A binder for this site has to satisfy very different chemistries at once: a greasy helix face, a cluster of acidic side chains, and a loop that offers both a tyrosine ring and backbone groups for hydrogen bonding. The site belongs to a nucleotidyltransferase domain-containing protein from Prosthecobacter sp., and the binder is a nanobody. Every structure and binding outcome here comes from computation, not experiment.

Target: MVAKQDIEEYCQRIAREFRPERIILFGSHAYGTPDENSDVDLMVVMPRQPGSRQEQDIQIRRRVQADFPVDLLVRDPLEVAQRLRENDTFMQVVTQHGRVMYENRHA

Starting nanobody: QVQLQESGGGLVQPGGSLRLSCAASGSTFGIRVMGWYRQVPGKERELVATIATNGSTKFADSARGRFTISRGNAKNTVYLQMNNLKPEDTAVYYCWSLSKGPKWRLTWGQGTQVTVSS

In silico complex, binder last:
């Protein structure tokens, strides 16, 4: 079973390396009943770099390795704001029920 | 996949109460959050209430204090208890579920009409 402390430490390592606006834990580890095979679901809110979003999550995985299964969704802050203005239910649930693991106070 | 069946809507006087239910069937193992939104024709939909599998709940400001959301014994049924209903609560109420499979998926029900009128 993945410990909450391990998830916290992983998020802090991402924060140090990438300085995102926020990291939000969602899914089974935030509001479900996780088992030993459950992915740790994280949304990393940070500006889109030139290139595809798929490359940003790969960059994070390569530079900050996890000892547990992790599913990273990287999202641009402007895209998050637009989805919330559109009442996107997925985005509302992630932001309302998710656990903020890191937040940049100056973002 | 997941199918959702709402019930419990109807006509009620101001100050009255209704209890909506939503039963999920099909591939329900992956469900992580269920809830309700409402739609008044011509207006944007409003997320009314959510309940996660750990029992955590959230409510729209307009519903806070008047509505409660709960899960049934089978855990695939959710209830929205609506008390002290006001004319502005008139809407079609839709149940929804958010499930994790290979990716996250939302499923919506067909809606149930709630009308608050004297």
């Amino acid at each position: 079973m993945v410990a909450k402390q391990d998830i916290e430490e992983y998020c802090q390592r991402i924060a140090r390396e990438f300085r995102p606006e926020r990291i939000i834990l969602f899914g089974s580890h935030a509001y479900g009943t996780p088992d030993e095979n459950s992915d740790v679901d994280l949304m990393v809110v940070m500006p889109r770099q030139p290139g595809s979003r798929q490359e940003q999550d790969i960059q994070i995985r390569r530079r900050v390795q996890a000892d547990f299964p992790v599913d990273l969704l990287v999202r641009d802050p402007l895209e998050v704001a637009q989805r919330l203005r559109e009442n996107d239910t997925f985005m509302q649930v992630v932001t309302q029920h998710g656990r903020v693991m890191y937040e940049n106070r100056h973002a | 996949q997941v199918q959702l069946q709402e019930s419990g809507g109807g006509l009620v006087q101001p100050g009255g109460s209704l209890r909506l239910s939503c039963a999920a069937s099909g591939s329900t193992f992956g469900i992580r959050v269920m809830g309700w939104y409402r739609q008044v024709p011509g207006k944007e939909r409003e997320l009314v209430a959510t309940i996660a599998t750990n029992g955590s709940t959230k409510f729209a400001d307009s519903a806070r204090g008047r509505f409660t959301i709960s899960r049934g014994n089978a855990k695939n049924t959710v209830y929205l208890q609506m008390n002290n209903l006001k004319p502005e609560d008139t809407a079609v109420y839709y149940c929804w579920s958010l499930s994790k499979g290979p990716k996250w998926r939302l499923t919506w029900g067909q809606g149930t009409q709630v009308t608050v009128s004297s």

Residues are numbered sequentially along each chain, not by an antibody scheme. The nanobody's CDR1 and CDR2 loops gather around target Y31, with CDR2 also reaching target H97, while CDR3 spans the helix face and the acidic cluster. Each mutant is made from the best design so far, the parent sequence, and its replacements are kept only if it ranks higher.

R32E with L106E gives essentially no predicted change from the parent sequence. In CDR1, arginine hydrogen-bonds to target S28 and leans on Y31; glutamate instead lies against target G27 and S28, bonding to the latter's backbone. In CDR3, E106 turns a nonpolar contact with target T89 into a hydrogen bond.

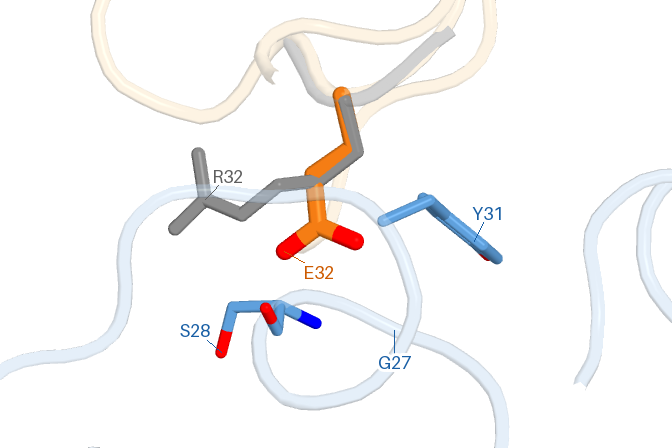
R32E beside target G27, S28 and Y31, with the old side chain gray, the new one orange and the target blue. In every panel, a dashed line is a polar contact in that particular model; only those that persist from model to model count as bonds in the text.

With N54Y, S56L and T57D in CDR2, predicted binding deteriorates sharply. N54 normally rests on target Y31 and pairs with its backbone, while S56 and T57 only graze target H97. The mutant has no reliable pose, so crowding by the larger side chains is only a guess.

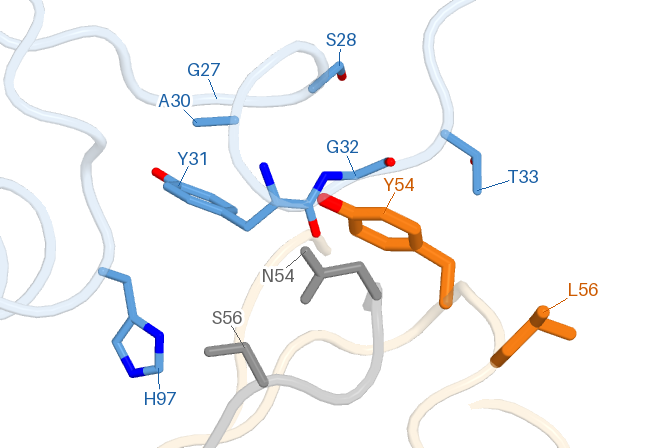
N54Y and S56L laid onto the parent's pose, near target Y31 and H97.

For A52T with W104L, we'd expect binding to be far weaker than the parent's. A52 touches target Y31, and W104 spreads its ring across target F26, G27, D41 and F90. No convincing complex emerges. Leucine plausibly cannot cover that broad patch, though its effect isn't isolated.

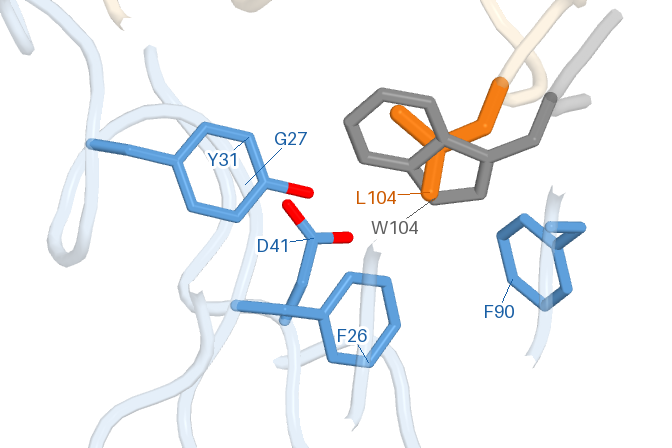
W104L among target F26, G27, D41 and F90.

Combining N54W, L98M and W104N is predicted to be strongly unfavorable. Besides altering the contact with target Y31, it changes both CDR3 side chains that press on target F90. The binder's placement becomes uncertain, and any of the replacements could be responsible.

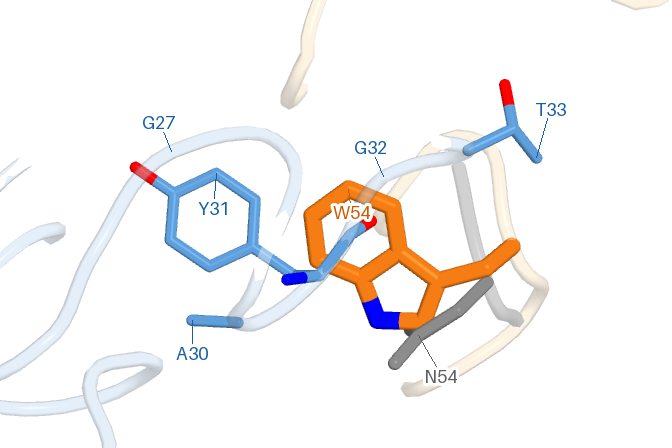
N54W overlaid on the parent's pose, beside target Y31, G32 and T33.

Benchmarked against the parent sequence, R32F with N54S ranks about equally for predicted binding. F32 lies against target S28 and Y31 without arginine's hydrogen bond. S54 keeps the backbone pairing with target Y31 and trades packing for further hydrogen bonding, suggesting that a small polar residue can stand in for asparagine.

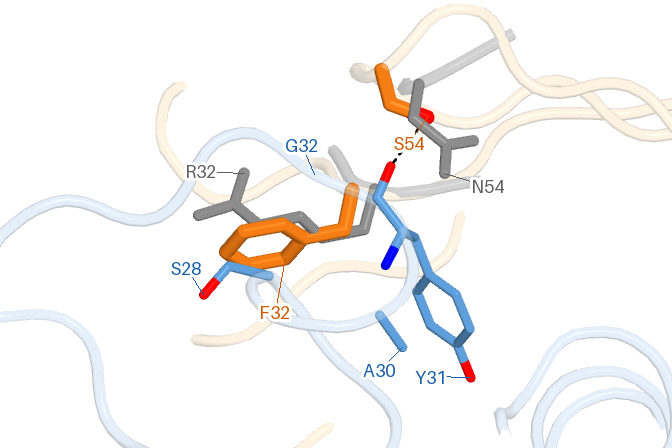
N54S and R32F around target S28 and Y31.

The T50P and T53I mutant is a far weaker predicted binder than the parent, with no settled pose. T50 hydrogen-bonds to target H97, and T53 to the backbone of target Y31. Both replacements remove a hydroxyl, and proline may also distort the start of CDR2.

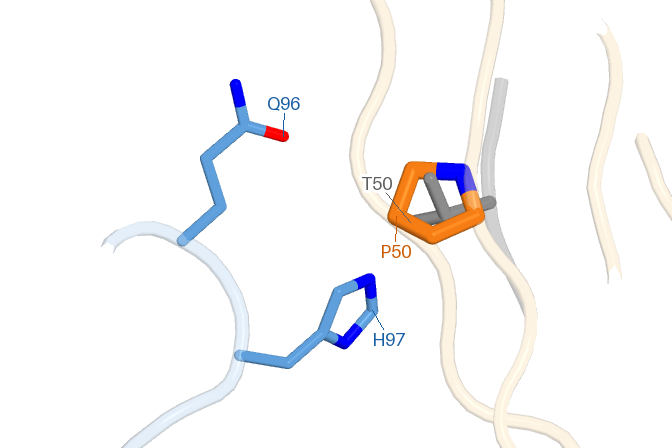
T50P laid onto the parent's pose, by target Q96 and H97.

T57R, K58R and L98V together give a large predicted regression. In the parent, T57 skims target H97, K58 lies along target Q96 and H97, and L98 covers target F90 and V93. Valine may fall short of that helix, or the arginines may fit poorly; there is no trustworthy pose to decide.

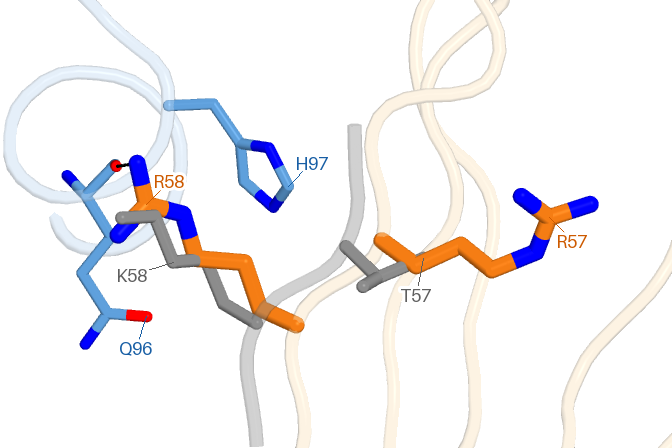
K58R and T57R near target Q96 and H97.

With S56T and L98F, modelled binding deteriorates badly, and the complex is left undefined. S56 is peripheral and its replacement mild, so suspicion falls on position 98, where a rigid ring may not fit leucine's place against target F90 and V93.

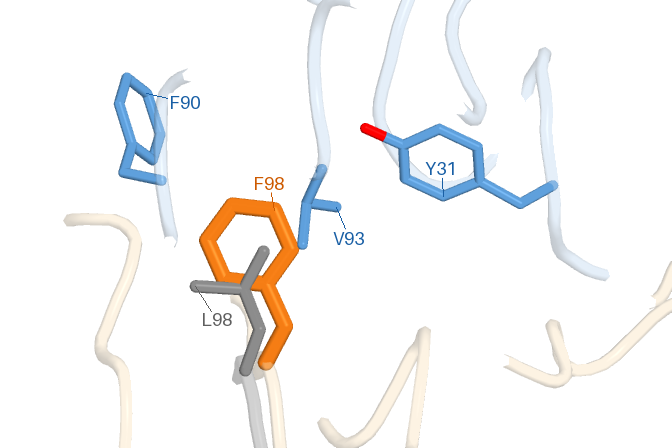
L98F beside target Y31, F90 and V93.

For V33A with N54M, we'd expect weaker binding than the parent's. V33 bridges target Y31 and V93, linking loop to helix, and N54 also meets that tyrosine. Alanine may be too short to make the bridge, although no dependable pose confirms it.

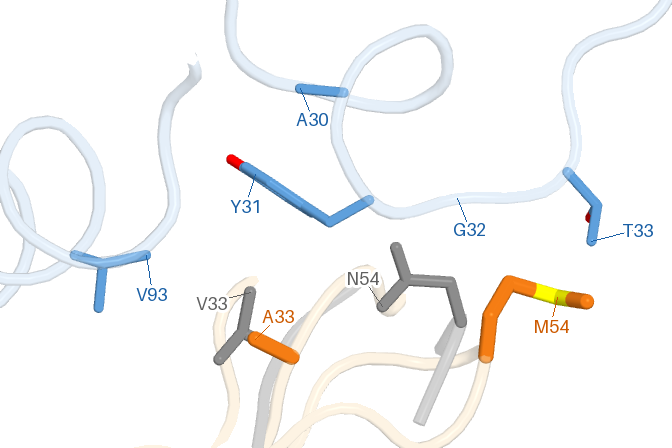
N54M and V33A overlaid on the parent's pose, near target Y31 and V93.

The combination of V33Y, T50Q and K100H is computed to be highly unfavorable. K100 forms salt bridges with target D41 and D71, which a shorter, mostly neutral histidine would struggle to keep. The other replacements add bulk near target Y31, V93 and H97. With the pose unresolved, these remain possibilities.

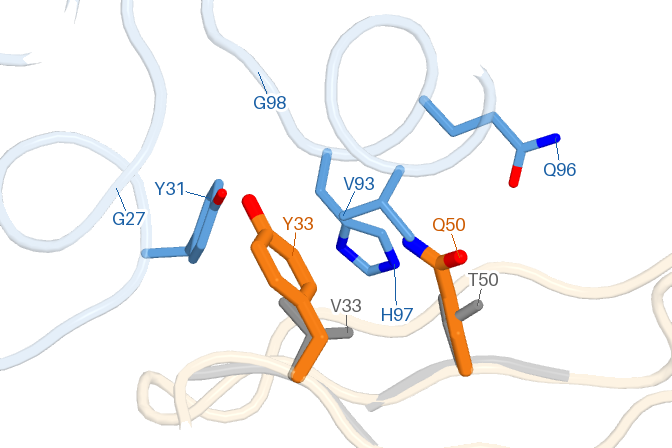
V33Y and T50Q laid onto the parent's pose, by target Y31, V93 and H97.

Against the parent sequence, the T50S, K58V and L106V mutant ranks higher for predicted binding. S50 retains the hydrogen bond to target H97, V58 still meets target Q96 and H97, and V106 stays on target T89. Elsewhere, R32 and framework E44 lose hydrogen bonds to target S28 and N87, respectively. Smaller side chains seem sufficient, but the contacts don't explain the gain. All three replacements carry forward.

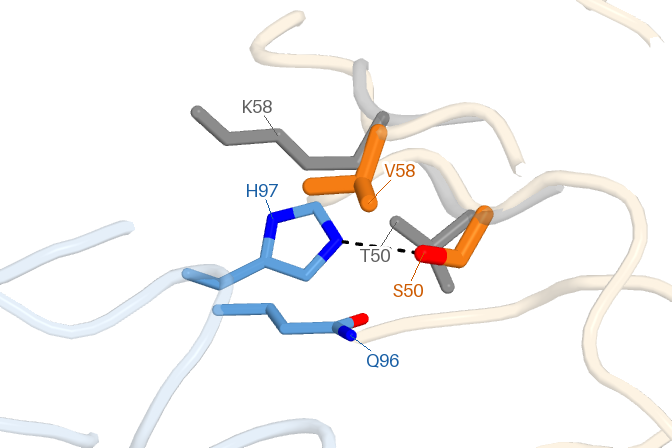
K58V and T50S beside target Q96 and H97.

The L98W, K100H and W104V mutant is predicted to bind far more weakly than this new parent, in which K100 pairs with target D39, D41 and D71. It finds no clear pose. Losing that positive charge probably hurts, as might swapping large and small side chains around target F90.

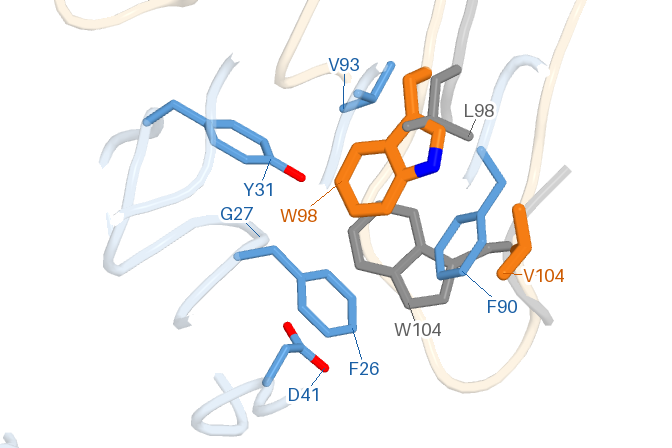
L98W and W104V among target F26, D41, F90 and V93.

N54T, S56K and V58F amount to a predicted regression. T54 touches target Y31 and G32 but loses the backbone pairing. K56 gives up the hydrogen bond that S56 now makes to target H97, and F58 keeps target Q96 while leaving H97. A looser hold on both the tyrosine and the histidine is a likely cause.

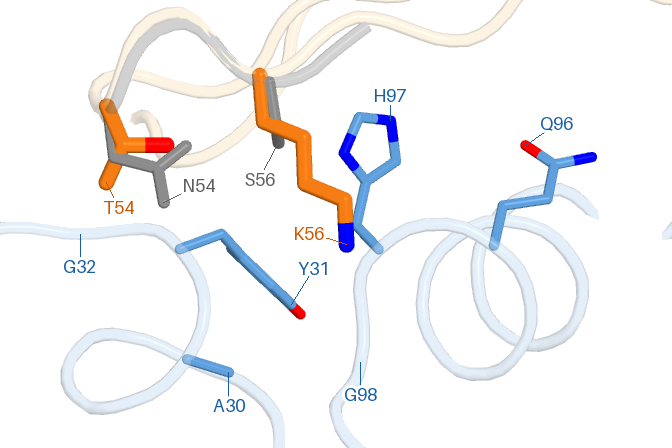
N54T and S56K near target Y31, G32 and H97.

With R32N and A52T, predicted binding improves. Both positions already lie against target Y31, and both now add hydrogen bonding to it, T52 through the tyrosine's backbone. Compact polar side chains appear to suit this loop because they can bond without giving up packing. The pair joins the parent sequence.

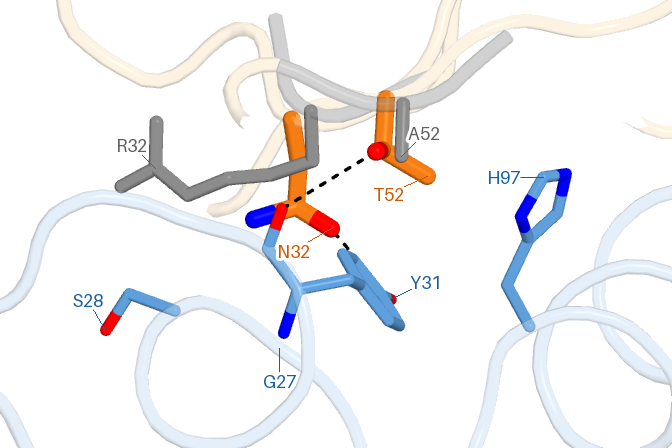
A52T and R32N around target S28, Y31 and H97.

For N32Q, T53D and S56D, we'd expect stronger binding than the parent's. The longer Q32 leaves target Y31 to meet G27 and hydrogen-bond to the S28 backbone. D53 pairs backbone to backbone with target Y31 and gains a hydrogen bond to target T33, whose hydroxyl is a natural partner for a carboxylate. D56 loses serine's bond to target H97. Wider engagement of the loop may outweigh that loss, and all three are kept.

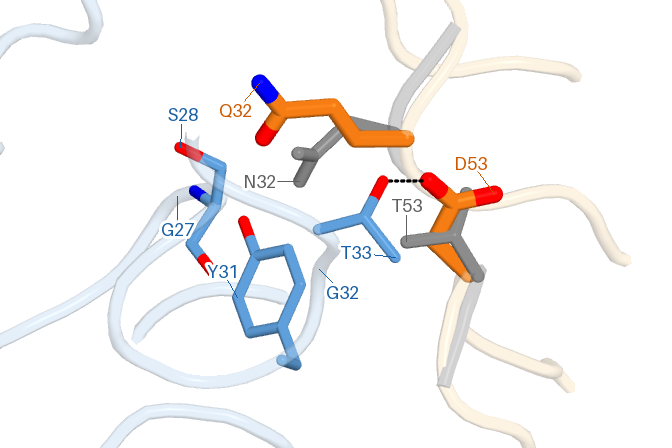
N32Q and T53D along target G27, S28, Y31 and T33.

S50L with T57N is predicted to be unfavorable. Leucine cannot make serine's hydrogen bond to target H97 and hardly reaches the surface, while N57 has no lasting contact. V33 also slips off target V93, and T52 off H97, hinting that the extra bulk shifts the binder.

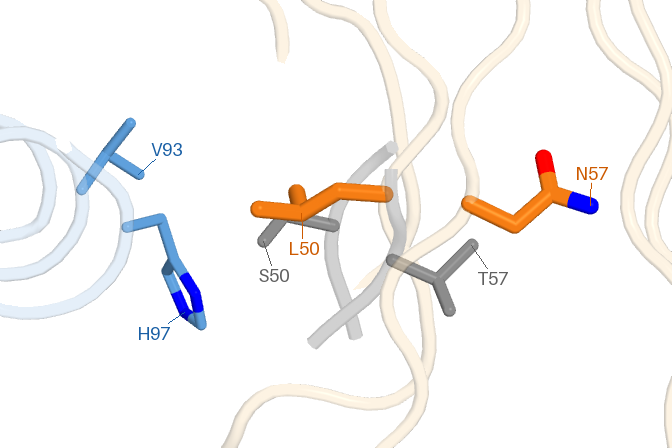
S50L and T57N near target V93 and H97.

Compared with the parent sequence, the D53N, V58G and W104F mutant ranks far lower for predicted binding. N53 keeps the backbone pairing but loses target T33, and glycine all but abandons target Q96 and H97. F104 still meets target F26, D41 and F90 but misses G27. Each replacement thins the interface, so none can take sole blame.

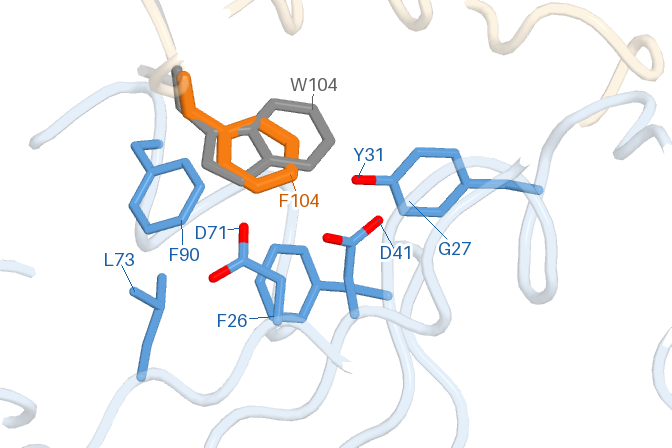
W104F among target F26, G27, D41 and F90.

The T52V, D56R and L98E mutant is expected to be a much weaker binder than the parent, and it has no credible pose. Valine removes a hydroxyl near target Y31, and arginine reverses a peripheral charge. The likeliest problem is glutamate's charge against the nonpolar target residues F90 and V93.

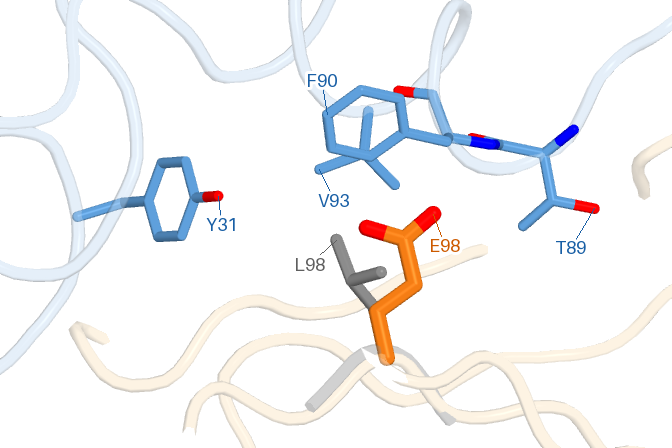
L98E overlaid on the parent's pose, beside target T89, F90 and V93.

Q32D, S50A and D56E produce a large predicted regression. Aspartate may not reach the target S28 backbone as glutamine does, and alanine lacks the hydroxyl that bonds to target H97. Position 56 has little contact to lose. The complex is too uncertain to separate these effects.

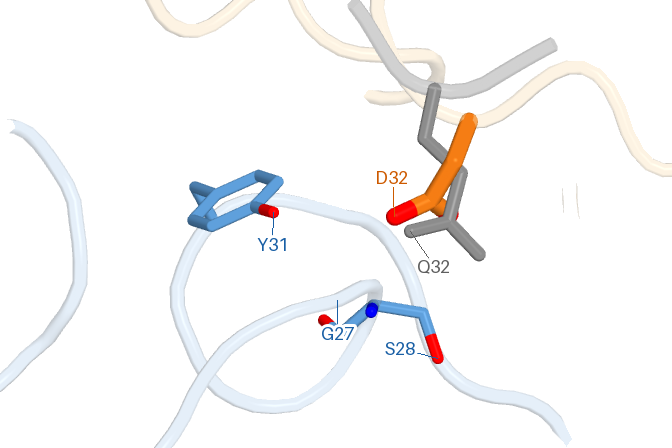
Q32D near target G27, S28 and Y31.

The best design overall carries R32Q, T50S, A52T, T53D, S56D, K58V and L106V. Its predicted binding is far better than the starting nanobody's, and its interface is modelled with confidence.

Final nanobody: QVQLQESGGGLVQPGGSLRLSCAASGSTFGIQVMGWYRQVPGKERELVASITDNGDTVFADSARGRFTISRGNAKNTVYLQMNNLKPEDTAVYYCWSLSKGPKWRVTWGQGTQVTVSS

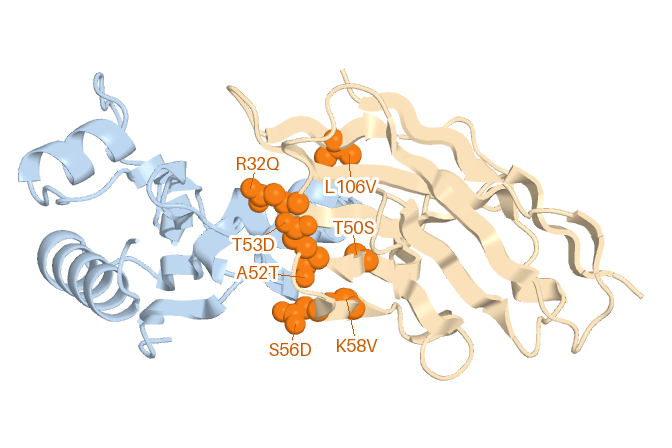
The whole final complex, with the target pale blue, the binder pale orange and side chains that differ from the start as orange spheres.

The predictions favor a CDR3 that keeps its core: a broad tryptophan at 104 over target F26, G27, D41 and F90, leucine at 98 against target F90 and V93, and a positive lysine at 100 for the acidic cluster. Binder V33, W96 and V106 complete the nonpolar cover of the helix.

Around the target's Y31 loop, they favor hydrogen-bonding residues such as Q32, T52, D53 and N54, with the backbone pairing intact. At target H97, they favor a small hydroxyl at binder position 50 and a compact valine at 58.

Since the replacements always come in groups, the warnings are inferences: avoid shrinking W104, resizing or charging L98, neutralizing K100, removing the hydroxyl at 50, or putting a bulky side chain at 54.